# Mutating an antibody Fv against RimM

The antibody Fv considered here covers a surface of β-strands and loops near the N-terminus of ribosome maturation factor RimM from *Syntrophus aciditrophicus*. Exposed hydrophobic side chains share this surface with several glutamates and lysines.

Target sequence: MKFFEIGEIVKSHGLKGRMKAKSYVENGEDLSSVHEAMIVKGKEEPRGYKVRKIVLHKTYFFLELETIDTVESADSLVGSTVLIPEDDRAALSGDEYYWRDLMGLQVVTEEGRFLGRIESIFPTGSNDVYVCAGGSREILLPAISDVILKIDLDKKEMVVRLLPGL

Starting Fv: VH: QVQLVQSGAEVKKPGASVKVSCKGSGYTFIGSTIHWVRQAPGQRLEWIGEIDTENGETKYNQKFKGRVTLTVDISASTAYMELSSLRSEDTAVYYCARQSKSSSENGRPIWGQGTLVTVSS VL: DVVMTQSPLSLPVTPGEPASISCRSSQSLWRYGEAPKLNWYLQKPGQSPQLLIYGMFLRASGVPDRFSGSGSGTDFTLKISRVEAEDVGVYYCMQFFQAPLTFGQGTKVEIK

Here is the predicted structure of the unmutated complex.
Amino acid sequence: MKFFEIGEIVKSHGLKGRMKAKSYVENGEDLSSVHEAMIVKGKEEPRGYKVRKIVLHKTYFFLELETIDTVESADSLVGSTVLIPEDDRAALSGDEYYWRDLMGLQVVTEEGRFLGRIESIFPTGSNDVYVCAGGSREILLPAISDVILKIDLDKKEMVVRLLPGL
Amino acid sequence: QVQLVQSGAEVKKPGASVKVSCKGSGYTFIGSTIHWVRQAPGQRLEWIGEIDTENGETKYNQKFKGRVTLTVDISASTAYMELSSLRSEDTAVYYCARQSKSSSENGRPIWGQGTLVTVSS
Amino acid sequence: DVVMTQSPLSLPVTPGEPASISCRSSQSLWRYGEAPKLNWYLQKPGQSPQLLIYGMFLRASGVPDRFSGSGSGTDFTLKISRVEAEDVGVYYCMQFFQAPLTFGQGTKVEIK
Repeated sequence: MKFFEIGEIVKSHGLKGRMKAKSYVENGEDLSSVHEAMIVKGKEEPRGYKVRKIVLHKTYFFLELETIDTVESADSLVGSTVLIPEDDRAALSGDEYYWRDLMGLQVVTEEGRFLGRIESIFPTGSNDVYVCAGGSREILLPAISDVILKIDLDKKEMVVRLLPGL
Repeated sequence: QVQLVQSGAEVKKPGASVKVSCKGSGYTFIGSTIHWVRQAPGQRLEWIGEIDTENGETKYNQKFKGRVTLTVDISASTAYMELSSLRSEDTAVYYCARQSKSSSENGRPIWGQGTLVTVSS
Repeated sequence: DVVMTQSPLSLPVTPGEPASISCRSSQSLWRYGEAPKLNWYLQKPGQSPQLLIYGMFLRASGVPDRFSGSGSGTDFTLKISRVEAEDVGVYYCMQFFQAPLTFGQGTKVEIK
């Protein structure tokens, strides 16, 4: 599992182990979906924590980690890089989707014809492939803009364009 | 529901071969790696090898010295493990386990129920 | 091959008490930007192994929060904050940093 850098802890904040971190994430991103973090200081081995709370505020964020409950424990992490799982980073981009959120989506054509539902996803070297099943036949949909036209998680619907030969 | 169903228990004589099947259901088989693991009575788990369901690429534990062959039949959603030149020490429960290539599913492998292979004269 | 060494091999416990299981690898299982390639499994009597912890510290879906993983370098620990009767079985660490994938010897947890 890959992790991505989202900031660097610059100081403890308050008396209960809360920390202030310089943000590498753009202002306005919602970090509330972040539940795990990996903390790396210099070349030291990683430490993994459950995230209690993380709130982005302009150019920095506040971070509360399980087991980090004192000023002393928070201070020990100052200078560390904060990394989050790739899946949680994808939620931050606003136009990327967790694979679990795509599972079971209705697949329809531009004209609204039902093709099936997303039953699995697999990567290739260039793009993901969405496996659409439960219709007249199984269809392998490359996750590219020419094929995947719209994803609406509220309607649980994916609108696609079938390439010739599909 | 996603599950892996393995073939039934087998009794073999030394020198024979066994082929254990592992059928996936509840989804399409493509997009995963199938691992094979065994456990002799009272022993630790032991990794046999893995096969990529998309391209058929395999990795094997060298302990088996080419006695193992892993294959997939994508149309049947089934993986196979064949172990040849059986010895009494090959008596074990053989498991298949699916590791999804999806990042969101990486932490939740699905295991088959196990297949007891008994090698005795 | 990466050697995985668990201790203790047998761990009798009283329900409600904490438990701790160690695992050591013969080499580092970590590369920057990735979680350490270390999983913990529980095999309950008569069952297939089930994943508890992946990536050293990440709890698998549906696993109670009394289970936690930690580690540094080549030393890894599984902790159960309050053991319950259903936690009986054999616990294995496994590395998947390089082939062949290798397991620890197992730690049998049983009620006193």

None of these binders has been made or assayed, and all structures and binding effects are predictions. Numbering is sequential along each chain. Binder residues are labelled VH or VL, and all others belong to RimM. Each variant is built on, and compared with, the best design so far, called the reference.

The starting Fv makes its contacts through VL. In CDR-L1, VL Gly33 and VL Ala35 form backbone hydrogen bonds with Phe3 and Met1, respectively. VL Trp30 lies against Val40, Glu45 and Pro46, while VL Tyr32 hydrogen-bonds to Glu5 and touches Val40 and Leu83. In CDR-L2, VL Phe57 and VL Leu58 cover Phe3 and its neighbours.

## VH K101W/VL R59E

If VH K101W/VL R59E is made, the Fv is predicted to bind far worse. In the reference, VH Lys101 of CDR-H3 has no consistent target contact, and VL Arg59 sits near the like-charged Lys50. Reversing that charge looks favorable on paper, but the variant cannot be placed reliably on RimM. Because the mutations come together, neither can be blamed alone.

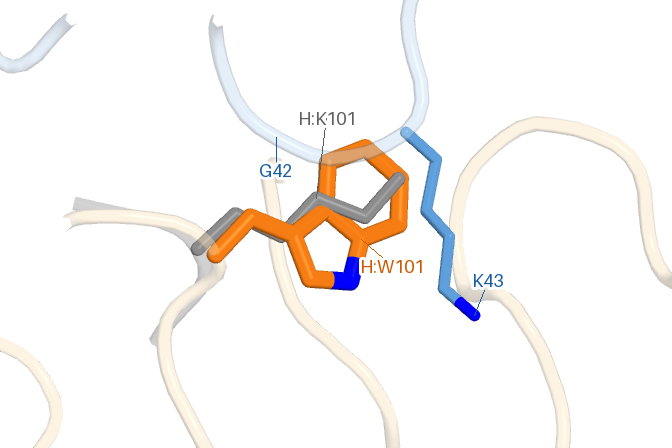
VH K101W is shown with RimM Gly42 and Lys43, with the old side chain gray, the new one orange and target residues blue. The close-ups each come from a single predicted structure, whose polar contacts are dashed; some don't hold up in repeat predictions, and the text doesn't count them.

## VL E34L

In a word, the predicted effect of VL E34L is neutral. Leucine rests against Lys2 as glutamate does, and a shift in pose brings VL Trp30 against Glu44. The negative charge appears dispensable here. The reference is unchanged.

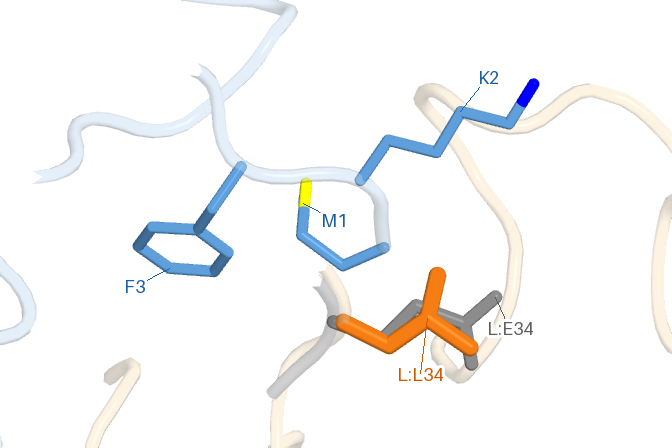
VL E34L is shown with RimM Met1, Lys2 and Phe3.

## VL E34D

The VL E34D variant's predicted affinity stays about level with the reference. The shorter aspartate keeps the Lys2 contact and adds a salt bridge to it, while the Fv shifts and VL Phe57 reaches Glu36. Surface ion pairs often barely repay the cost of shedding water, which may explain the lack of gain. The mutation is not kept.

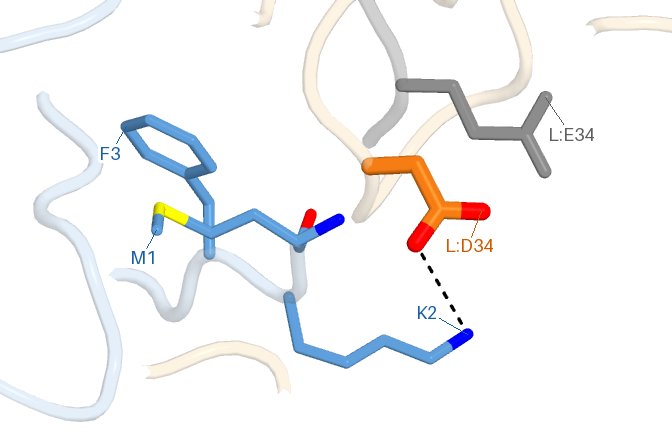
VL E34D appears beside RimM Met1, Lys2 and Phe3.

## VL L58Y

With VL L58Y, the Fv is expected to bind about equally well. Leucine touches Met1, Phe3 and Glu36, whereas tyrosine touches only Met1. In the shifted pose, VL Trp30 and VL Pro36 lose Glu45 and Pro46, respectively, but both gain Met38, and VL Phe57 gains Glu36. These exchanges plausibly cancel, and leucine stays.

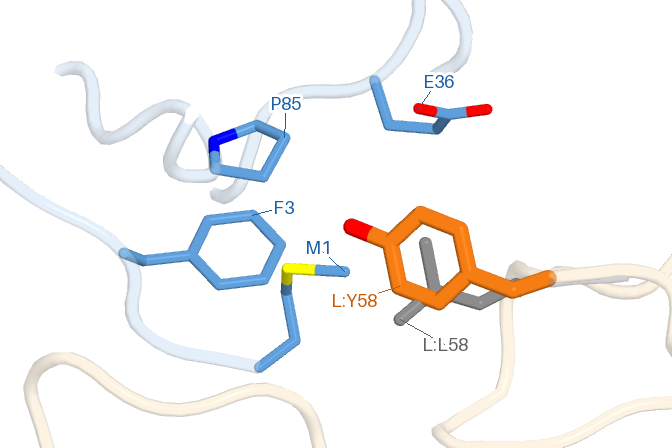
VL L58Y is drawn with RimM Met1, Phe3, Glu36 and Pro85.

## VL F57R

Put briefly, the prediction for VL F57R is far worse. The phenylalanine ring lies on a largely nonpolar patch formed by Phe3, Ala37, Met38 and Gly48. With arginine, no dependable binding pose emerges. A likely reason is the cost of burying a charge where nothing balances it.

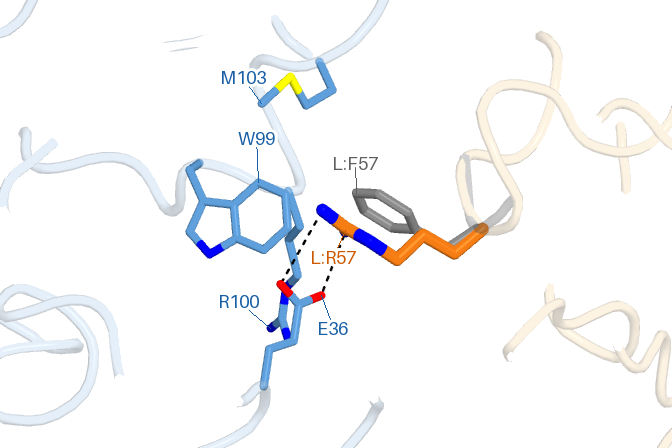
VL F57R is shown with RimM Glu36, Trp99, Arg100 and Met103.

## VL F57K

The VL F57K variant's computed affinity sinks far below the reference. Lysine also replaces the flat ring on Phe3 and Met38 with a flexible, charged chain, and the placement of the Fv is again uncertain. Its methylene groups seem a poor substitute for an aromatic face.

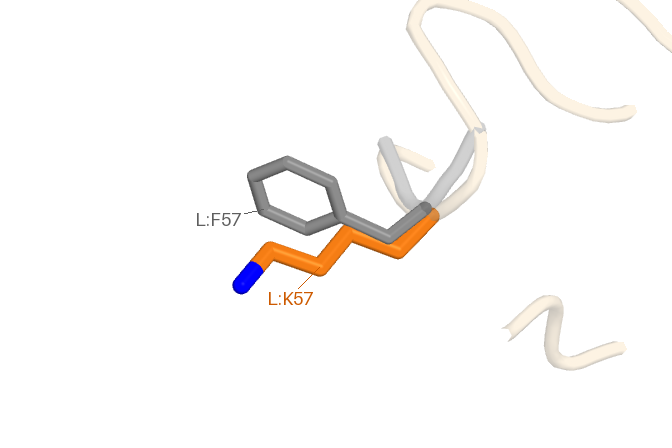
VL F57K is shown in close-up.

## VL A35W

If VL A35W is introduced, the Fv is predicted to bind much more weakly. Alanine sets its methyl group against Phe3 while its backbone bonds to Met1. The tryptophan variant has no trustworthy pose, suggesting that an indole is too large where the two backbones approach so closely.

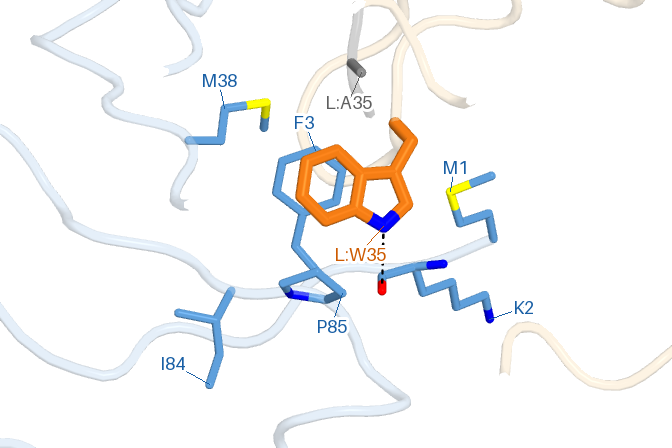
VL A35W appears with RimM Met1, Lys2, Phe3, Met38, Ile84 and Pro85.

## VL E34V

One word sums up the prediction for VL E34V: neutral. Valine preserves glutamate's contact with Lys2 and, in a shifted pose, also touches Met1. The extra contact brings no evident benefit, so the starting design remains the reference.

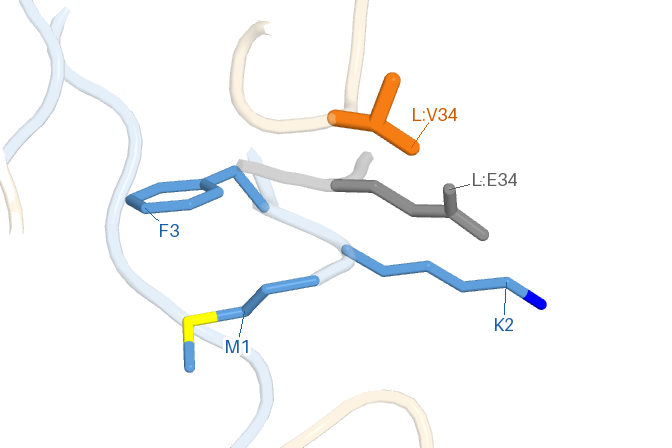
VL E34V is drawn beside RimM Met1, Lys2 and Phe3.

## VL F57I

The VL F57I variant's modelled affinity falls far below the reference. Isoleucine is hydrophobic, yet no reliable pose survives the loss of the ring that spans Phe3 to Gly48. Taken with the arginine and lysine variants, this suggests that the patch needs phenylalanine's reach and flat shape as well as its nonpolar character.

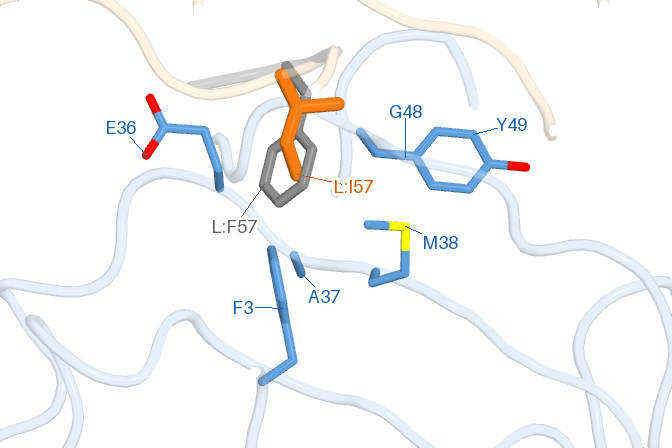
VL F57I is shown with RimM Phe3, Glu36, Ala37, Met38, Gly48 and Tyr49.

## VL E34Y

If VL E34Y is made, the Fv is expected to bind better. Tyrosine, like glutamate, lies against Lys2, but the pose shifts and VH Ser103 gains a hydrogen bond to Asp87. An aromatic face may suit the lysine chain better than the acidic or aliphatic side chains do, although the new VH contact could also contribute. This variant becomes the reference.

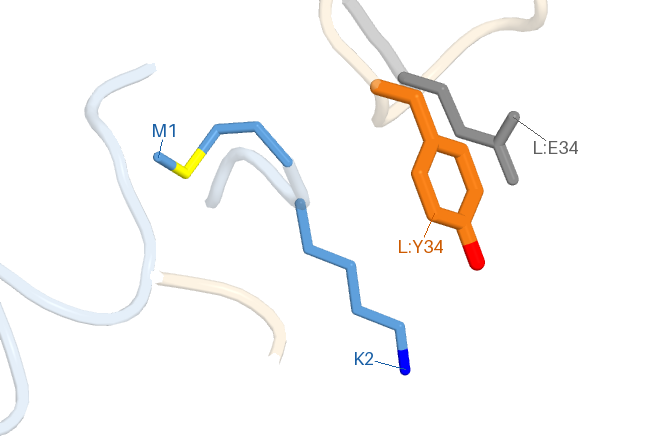
VL E34Y appears beside RimM Met1 and Lys2.

## VH Q99Y/S103N

In a word, the prediction for VH Q99Y/S103N is better. Both positions lie in CDR-H3, and VH position 99 has no consistent target contact before or after. In place of serine's bond to Asp87, VH Asn103 hydrogen-bonds to the backbones of Lys2 and Glu86, touches Met1 and Asp88, and bonds to Asp88 through its own backbone. An amide, being both donor and acceptor, is well suited to exposed main chain.

The pose also shifts, so that VH Val2 and VH Tyr27 meet RimM Tyr98 and VH Gly26 forms a backbone hydrogen bond with RimM Trp99. Broader VH engagement may explain the gain, but neither mutation is examined alone. Both pass into the new reference.

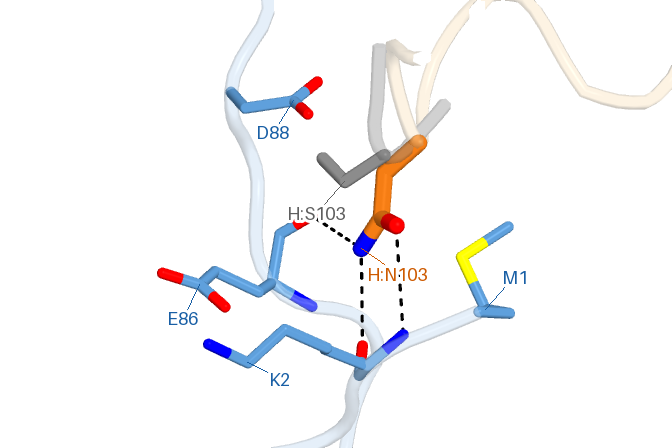
VH S103N is drawn with RimM Met1, Lys2, Glu86 and Asp88.

## VL G33P

The VL G33P variant's predicted affinity rises above the reference. Proline retains glycine's backbone hydrogen bond with Phe3 and adds contact with Lys2, although the bond between VH Gly26 and RimM Trp99 is lost. Its ring may also stiffen CDR-L1, lowering the entropic cost of binding. The mutation is carried forward.

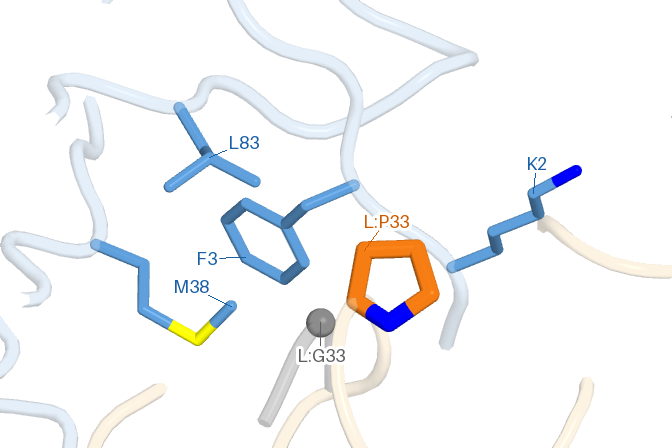
VL G33P is shown with RimM Lys2, Phe3, Met38 and Leu83.

## VL A35L

With VL A35L, the Fv is predicted to bind far worse. Leucine keeps alanine's backbone bond to Met1 and its Phe3 contact, and adds packing against Met1. However, the pose shifts and VL Tyr32 loses its packing against Glu5. These contacts alone do not explain so large a drop, though the tryptophan result also points to limited room. Alanine stays.

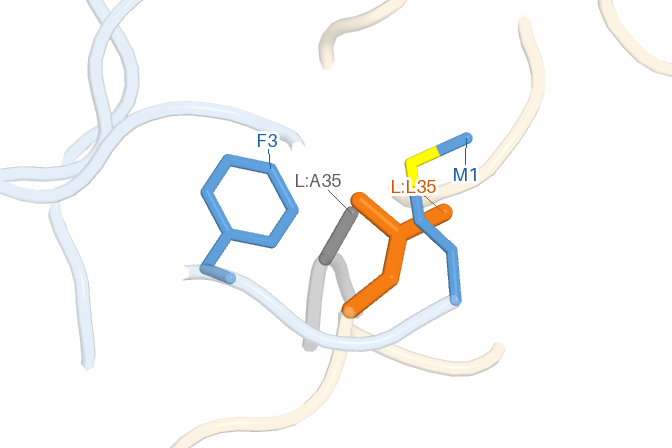
VL A35L appears beside RimM Met1 and Phe3.

## VL L58Q

In short, the computed outcome of VL L58Q is far worse. Glutamine still touches Met1 and now hydrogen-bonds to Glu36, but gives up leucine's packing against Phe3 and Glu36. As the Fv shifts, VL Phe57 gains Glu36, VL Tyr32 loses packing against Glu5 and Val40, and VH Asn103 loses its bond to Lys2. Tyrosine at VL position 58 also leaves Phe3 yet is tolerated in the starting design, so glutamine's polarity or these wider losses are likelier causes. The reference stands.

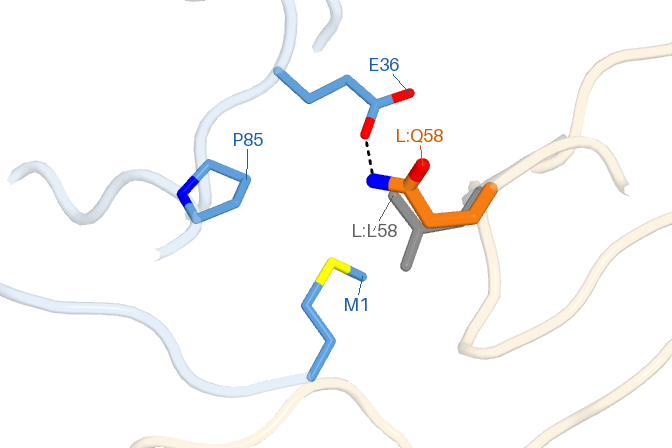
VL L58Q is drawn with RimM Met1, Glu36 and Pro85.

## VH Q99Y/S103N with VL G33P/E34Y

The best design overall combines VH Q99Y/S103N with VL G33P/E34Y and is predicted to bind far better than the starting Fv.

Final Fv: VH: QVQLVQSGAEVKKPGASVKVSCKGSGYTFIGSTIHWVRQAPGQRLEWIGEIDTENGETKYNQKFKGRVTLTVDISASTAYMELSSLRSEDTAVYYCARYSKSNSENGRPIWGQGTLVTVSS VL: DVVMTQSPLSLPVTPGEPASISCRSSQSLWRYPYAPKLNWYLQKPGQSPQLLIYGMFLRASGVPDRFSGSGSGTDFTLKISRVEAEDVGVYYCMQFFQAPLTFGQGTKVEIK

Its confidently modelled interface remains dominated by VL, with the framework residues VL Tyr54 and VL Ser72 meeting Met1 and Glu45, respectively. Of the VH contacts, only those between VH Asn103 and Lys2 persist in the final model, so the others deserve less weight.

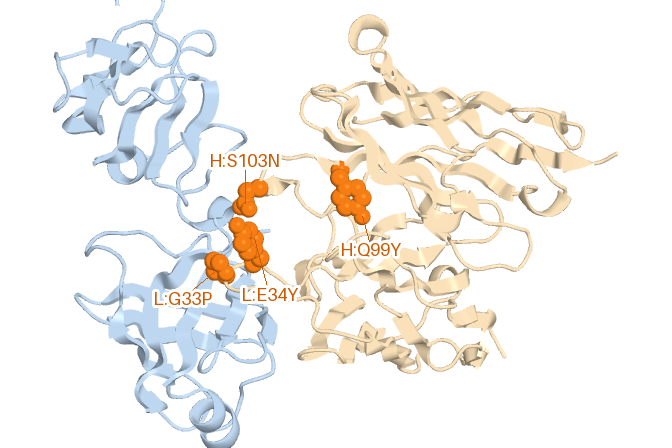
The whole final complex shows RimM in pale blue and the Fv in pale orange, with side chains that differ from the start as orange spheres.

## What RimM wants from a binder

The predictions favor backbone pairing with Met1 and Phe3, flanked by aromatic contacts. They support proline at VL 33, tyrosine against Lys2 at VL 34, a small alanine at VL 35, phenylalanine on the nonpolar patch at VL 57, and a largely hydrophobic side chain at VL 58. VH Asn103, which bonds to the target backbone, is favored in combination with VH Tyr99. VL Trp30 and VL Tyr32 cover the region around Val40, although no variant probes alternatives.

The changes to avoid, by the same predictions, are extra bulk at VL 35, loss of the ring at VL 57, glutamine at VL 58 and the VH K101W/VL R59E pair. On this surface, the models appear to reward shape and backbone fit more than added charge pairing.